Interviewer: The target is the KEOPS complex Pcc1-like subunit from Halobacteria: MNRQTATVVATLTVRVPLGASGSLVDGAARVVDRTGAVARLEELTVRTVAPGLNDTTVDCRVRFEPADDASDERVRARLEDGVGVLAVEAVDSVEGDPPVVDTDPVRTG

The starting binder is a nanobody, numbered sequentially along its chain: QLQLVESGGGLVQAGGSMRLSCAASRNIGSNPMGWHRQAPGKQRELVAKIVDDITAYADSVKGRFTISRDNTKNTVYLQMNSLKVEDTAVYYCAAQDYSGIKEYWGQGTQVTVSS

Structure prediction before any mutation:
Amino acid sequence: MNRQTATVVATLTVRVPLGASGSLVDGAARVVDRTGAVARLEELTVRTVAPGLNDTTVDCRVRFEPADDASDERVRARLEDGVGVLAVEAVDSVEGDPPVVDTDPVRTG
Amino acid sequence: QLQLVESGGGLVQAGGSMRLSCAASRNIGSNPMGWHRQAPGKQRELVAKIVDDITAYADSVKGRFTISRDNTKNTVYLQMNSLKVEDTAVYYCAAQDYSGIKEYWGQGTQVTVSS
Repeated sequence: MNRQTATVVATLTVRVPLGASGSLVDGAARVVDRTGAVARLEELTVRTVAPGLNDTTVDCRVRFEPADDASDERVRARLEDGVGVLAVEAVDSVEGDPPVVDTDPVRTG
Repeated sequence: QLQLVESGGGLVQAGGSMRLSCAASRNIGSNPMGWHRQAPGKQRELVAKIVDDITAYADSVKGRFTISRDNTKNTVYLQMNSLKVEDTAVYYCAAQDYSGIKEYWGQGTQVTVSS
């Protein structure tokens, strides 16, 4: 069984500018989601925040479906290249159970 | 509630082109939008996504497919060129709302590429 494309859990630090639309969670999610690593962001948990003059630094844990079946090392590199990504502390492709989709499930029609 | 409606699917010969449209029921502004596909017996996979003005594509479609967005029409497009039999799948439009990490999906449109 091949599990390379199931789910990735990562811990990273991102910069969210002041004036970014939405909540701080929305801003952090957009930073992560716009990287080349993420096909679908599933969950984001803010662990700590550090406010600055023009932005807020957010340490967060994310769960996402990766864009392709790349190795953890390549996923880390793609995250690190993201605009607004300050550091990537951990990347694990260890979860096989997809999260529950709590919206309209009409993907198989 | 946000509704997404795909259109433009159908039967096309290999080497041909097709454009899919995804009309949203309300202004989706800067919401991340994307196209996914699921072939029979396979897991759903990302095809293309657009976040702000940043686009990303699956390796299998790079150079052949183009995602675009027209916010005045609340519509996202997928232009598919140089189609291959392997592109045969149900194509789904998706949008994400980060306020609760919610996803919205269309009903899907069948694309069938014949040799």

Designer: All structures and binding outcomes here are predictions, with no measurements behind them.

Interviewer: What does Tyr98→Arg + Tyr104→Ala in the binder do to complex formation?

Designer: It is predicted to be disfavoured. In CDR3, Tyr98 lies against the target's helical Asp26, Ala29, Arg30 and Asp33 and strand residue Leu41, hydrogen-bonding to Asp33. Binder Tyr104 has no steady contact. Losing the Tyr98 ring is a plausible cause, but the substitutions come together and the variant cannot be placed reliably.

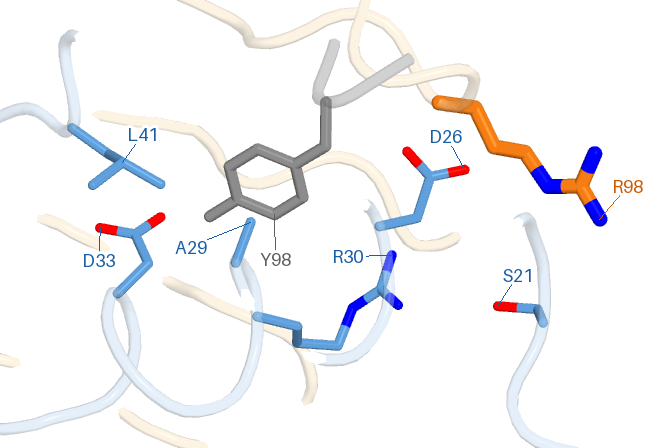
Tyr98→Arg overlaid on the parent's pose near target Asp26, Arg30 and Asp33, with the old side chain gray, the new orange and target residues blue. In every panel, a dashed line is a polar contact in that particular model; the text goes by what most predictions agree on, which may be fewer bonds.

Interviewer: If the parent acquires Lys49→Ile, which way does binding move?

Designer: Downward, the prediction says. Lys49 in CDR2 forms a salt bridge with target Asp33 and hydrogen-bonds to the backbones of Asp33 and Val38. Isoleucine's side chain can do neither, which probably explains the drop, though its pose is uncertain.

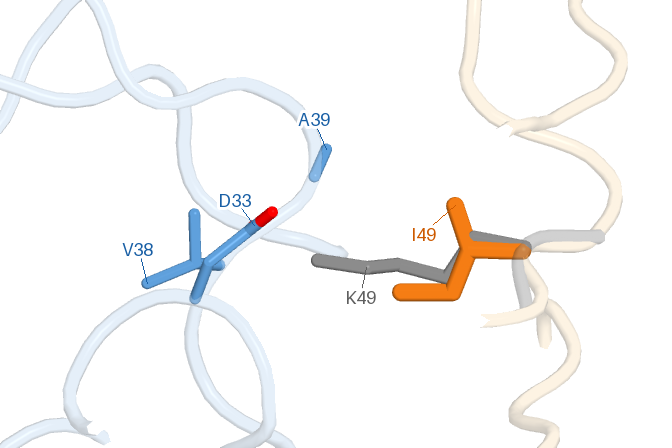
Lys49→Ile overlaid on the parent's pose, with target Asp33, Val38 and Ala39.

Interviewer: Does the nanobody bind better with Glu103→Tyr?

Designer: No, predicted binding is about the same. This CDR3 position trades a salt bridge with target Arg40 for packing against it and a hydrogen bond to Ala39's backbone. The pose shifts, and binder Gln96 and Tyr98 stop packing against target Leu41, perhaps cancelling any gain. The starting design remains the parent.

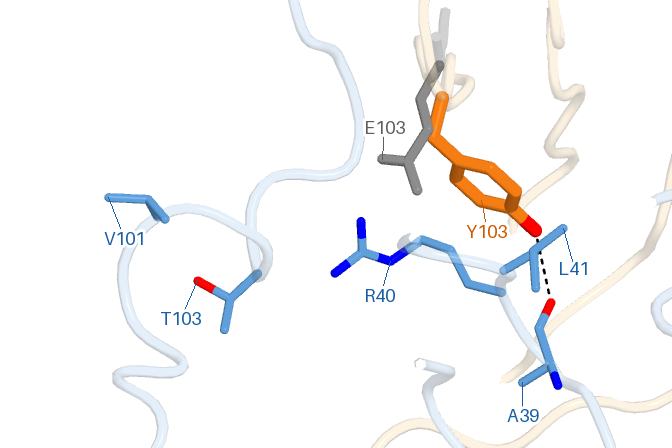
Glu103→Tyr beside target Ala39, Arg40 and Leu41.

Interviewer: What do you predict for Ala56→His + Tyr104→Trp?

Designer: Complex formation is predicted to be strongly favoured, and this becomes the parent. Where Ala56 in CDR2 has no stable partner, histidine reaches target Gly36 and hydrogen-bonds to Arg34's backbone. Neither aromatic residue at binder position 104 makes a lasting contact. That suggests His56 helps, but the pose also shifts, and neither substitution is tested alone.

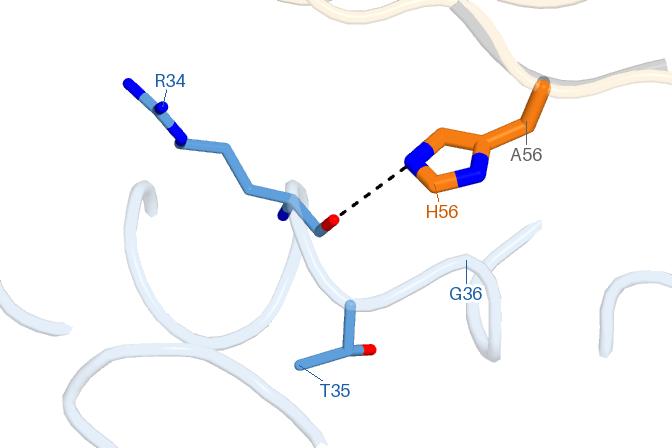
Ala56→His beside target Arg34, Thr35 and Gly36.

Interviewer: Where would Asp53→Phe take binding?

Designer: Sharply downward, by prediction. Neither residue at this CDR2 position steadily touches the target, yet the binder moves and its Tyr98 loses target Ala29 and Asp33, hydrogen bond included. The damage seems indirect, and the contacts don't explain the movement.

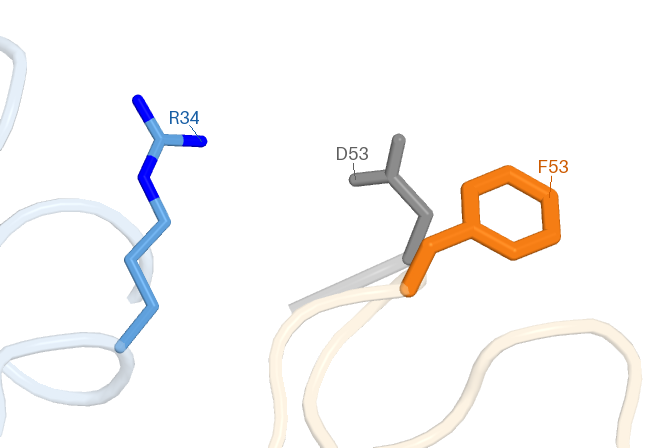
Asp53→Phe with target Arg34.

Interviewer: Is binding better with Ile101→Leu?

Designer: No, it is predicted to be worse. Ile101 in CDR3 rests against Leu41 and Glu42 on the target's strand. Leucine keeps Leu41 but touches Glu43 instead of Glu42. The two side chains are equal in size, so the position of the branch probably matters.

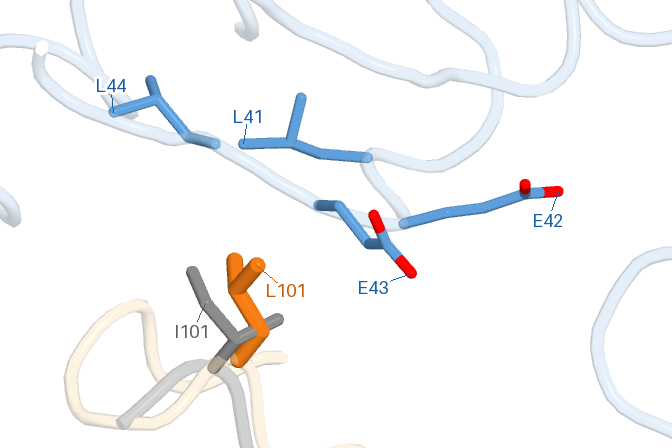
Ile101→Leu beside target Leu41, Glu42 and Glu43.

Interviewer: How does Glu103→Tyr affect complex formation in the current parent?

Designer: Here it is predicted to be favoured, and Tyr103 is carried forward. Again the salt bridge gives way to packing against target Arg40 and a bond to Ala39's backbone. This time, however, binder Gln96 regains its packing against target Leu41, and binder Ile101 adds target Glu43. The value of a substitution apparently depends on how its neighbours settle.

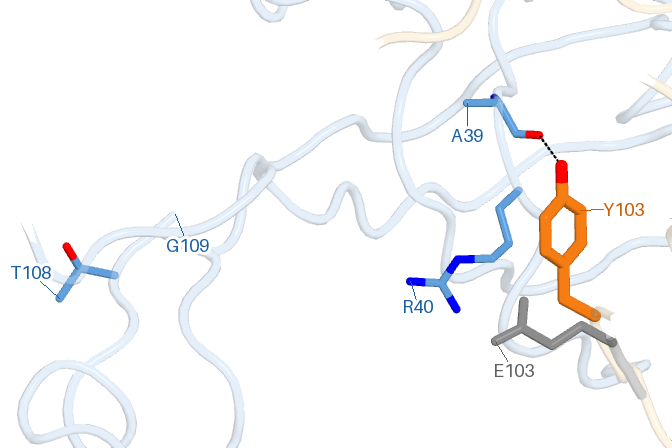
Glu103→Tyr beside target Ala39 and Arg40.

Interviewer: Suppose the parent takes Ile101→His + Tyr103→Arg. Which way does binding go?

Designer: A long way down, as modelled. His101 loses isoleucine's hold on the target strand. Arg103 still lies against target Arg40, but lacks the bond to Ala39 and brings like charges together. The pose shifts, and either substitution could be responsible.

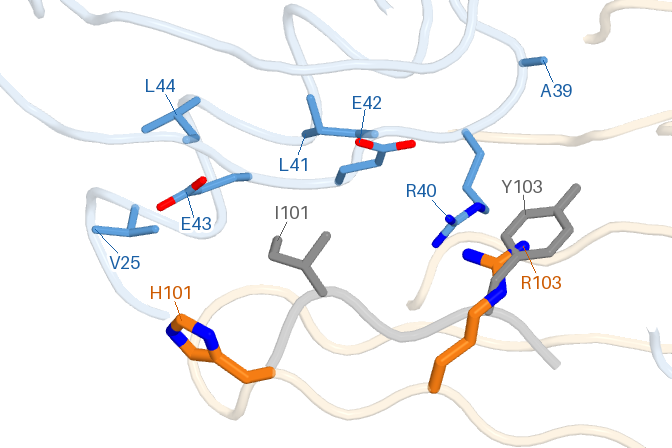
Ile101→His + Tyr103→Arg along target residues Ala39 to Leu44.

Interviewer: Does Ile54→Ser improve binding?

Designer: No, it is expected to stay about level, so the parent stands. Ile54 in CDR2 leans on target Arg34, which serine only grazes, while binder Ser30 gains a backbone hydrogen bond to target Arg30. The lost packing seems either minor or compensated.

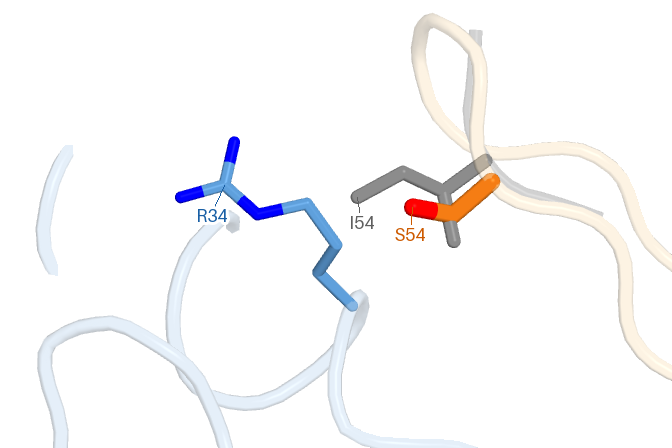
Ile54→Ser beside target Arg34.

Interviewer: What is the forecast for Tyr103→His?

Designer: Complex formation is predicted to be strongly disfavoured. Histidine hardly reaches target Arg40 and loses the hydrogen bond to Ala39. I infer that the smaller ring cannot span the distance that tyrosine covers.

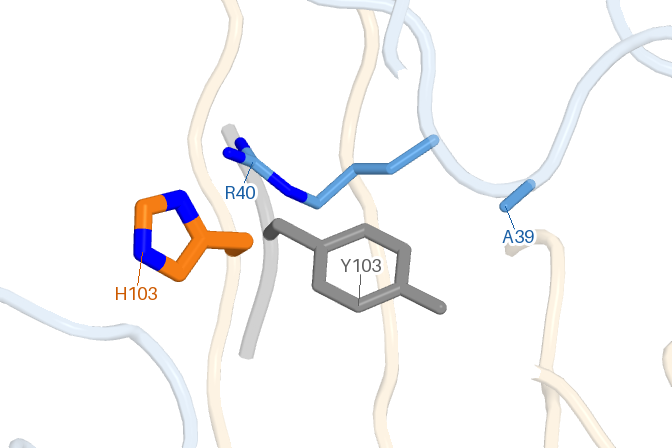
Tyr103→His beside target Ala39 and Arg40.

Interviewer: Which direction would binding move with Tyr98→Met?

Designer: Steeply downward in the prediction, with no dependable pose. Methionine is hydrophobic, but lacks both the flat ring that covers the target helix and the hydroxyl that can bond to its Asp33. This single substitution shows that the predictions depend on Tyr98 itself.

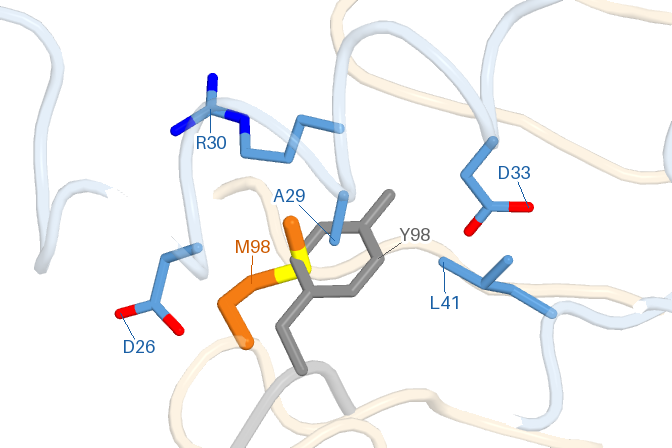
Tyr98→Met with target Asp26, Ala29, Arg30 and Asp33.

Interviewer: Does Gln96→Gly + Tyr98→Leu bind better?

Designer: No, it is computed to be far worse. Gln96 in CDR3 touches target Leu41 and hydrogen-bonds to its backbone, and glycine loses both interactions. Leu98 keeps target Asp26 and makes a backbone hydrogen bond with Arg30, but gives up Asp33 as the pose shifts. The two costs cannot be separated.

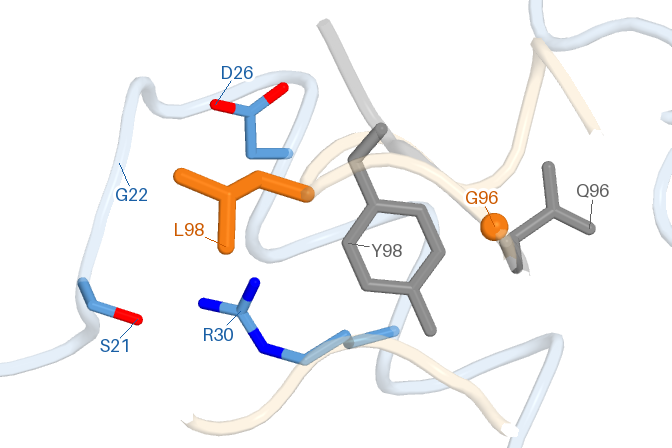
Gln96→Gly + Tyr98→Leu near target Asp26 and Arg30, with the parent overlaid on the variant's pose.

Interviewer: How does complex formation respond to Ile54→Glu?

Designer: It is predicted to be essentially unaffected, and Ile54 stays. A salt bridge to target Arg34 replaces the packing there. Surface charge pairs often barely repay the cost of shedding water, and with serine also tolerated, this position looks permissive.

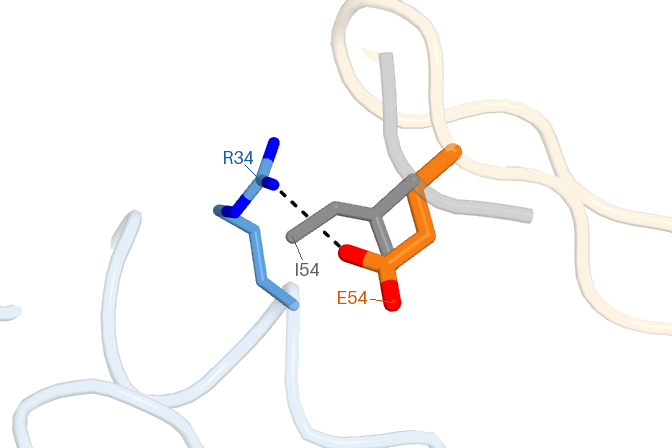
Ile54→Glu beside target Arg34.

Interviewer: If the parent acquires Ile101→Met, where does binding go?

Designer: Probably nowhere: the prediction is flat and the parent is unchanged. Methionine lets go of target Glu43 but retains both Leu41 and Glu42, which leucine does not. That pair may be what counts.

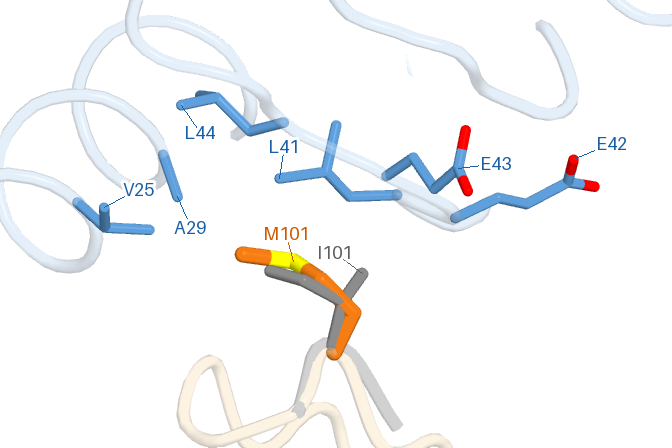
Ile101→Met beside target Leu41, Glu42 and Glu43.

Interviewer: Is the target bound better with Gly100→Asp + Trp104→Tyr?

Designer: No, predicted binding is much worse. Neither CDR3 position holds a steady contact before or after, yet binder Gln96 and Tyr98 lose their packing with target Leu41, and binder Ile54 leaves target Arg34. Replacing a flexible glycine or a bulky tryptophan might reshape the loop, but the contacts don't settle the cause.

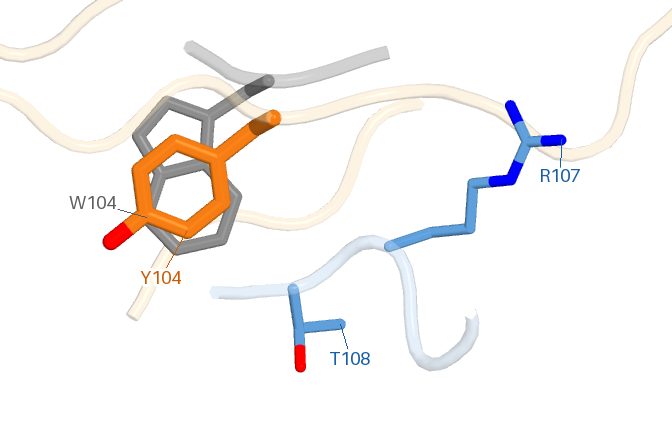
Trp104→Tyr with target Arg107 and Thr108.

Interviewer: What do you expect from Ile101→Val?

Designer: Complex formation is predicted to be heavily disfavoured. One carbon shorter, valine keeps target Glu42 but loses Leu41 and Glu43. Together with the other variants here, that suggests the side chain must reach Leu41 and Glu42 at once.

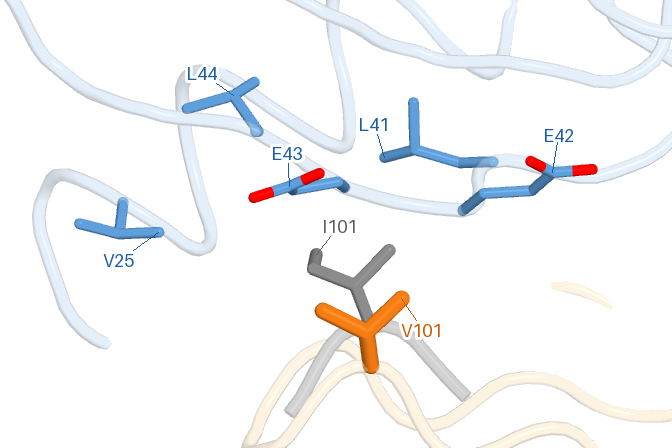
Ile101→Val beside target Leu41, Glu42 and Glu43.

Interviewer: Which way would Pro32→Ala move binding?

Designer: Upward, according to the prediction, and the substitution is kept. Both residues at this CDR1 position only brush target Asp33. Elsewhere, binder Lys49 regains a hydrogen bond to that aspartate's backbone, while binder Tyr98 loses target Leu41. Removing proline's constraint may let the loops settle differently, though the direct contacts offer no explanation.

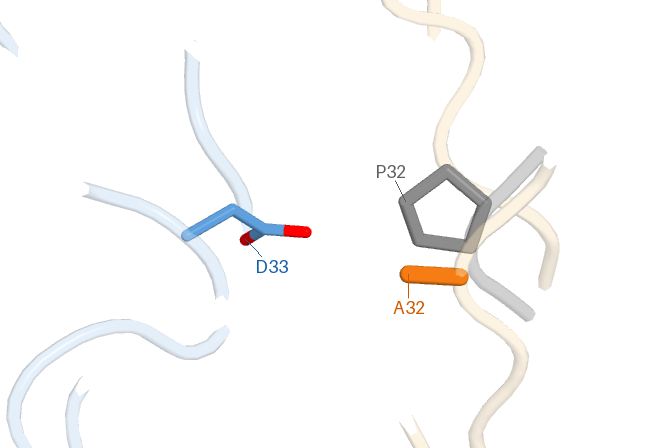
Pro32→Ala beside target Asp33.

Interviewer: Which design ranks highest overall?

Designer: The one carrying Pro32→Ala + Ala56→His + Glu103→Tyr + Tyr104→Trp. It is predicted to bind far better than the start, with a confidently modelled interface.

Its sequence is: QLQLVESGGGLVQAGGSMRLSCAASRNIGSNAMGWHRQAPGKQRELVAKIVDDITHYADSVKGRFTISRDNTKNTVYLQMNSLKVEDTAVYYCAAQDYSGIKYWWGQGTQVTVSS

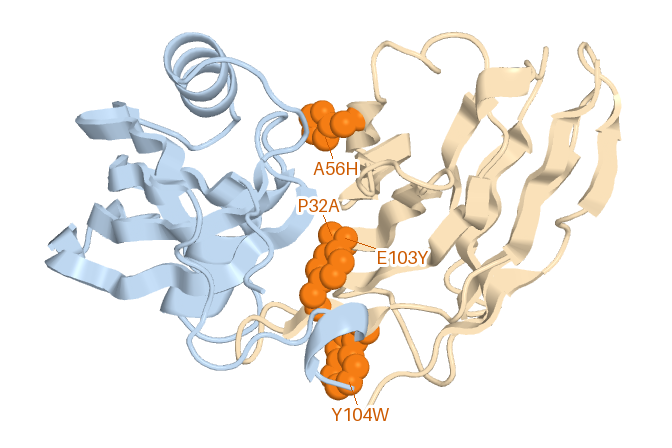
The whole final complex, with the target pale blue, the binder pale orange and side chains that differ from the start as orange spheres.

Interviewer: What does this target want from a binder?

Designer: The predictions favour a hold on both its helix and its strand. On the helix, they favour tyrosine at binder position 98 and lysine at 49, both engaging target Asp33. Binder Asp52 pairs with target Arg30, though it is never varied. His56 bonds to the target backbone at Arg34 and Thr35, and shares its credit with binder Trp104.

Along the strand, they favour isoleucine or methionine at binder position 101, covering target Leu41 and Glu42. Given suitable neighbours, they also favour tyrosine at 103, which in the final model retains its packing against target Arg40. Binder Gln96 adds a hydrogen bond to the strand's backbone.

Elsewhere in the binder, alanine is preferred to proline at 32, and 54 tolerates varied chemistry. The predictions argue against removing the ring at 98, isoleucine at 49, leucine or valine at 101, and histidine at 103. Positions without steady contacts need care too, since Asp53→Phe and Gly100→Asp + Trp104→Tyr both carry large predicted costs.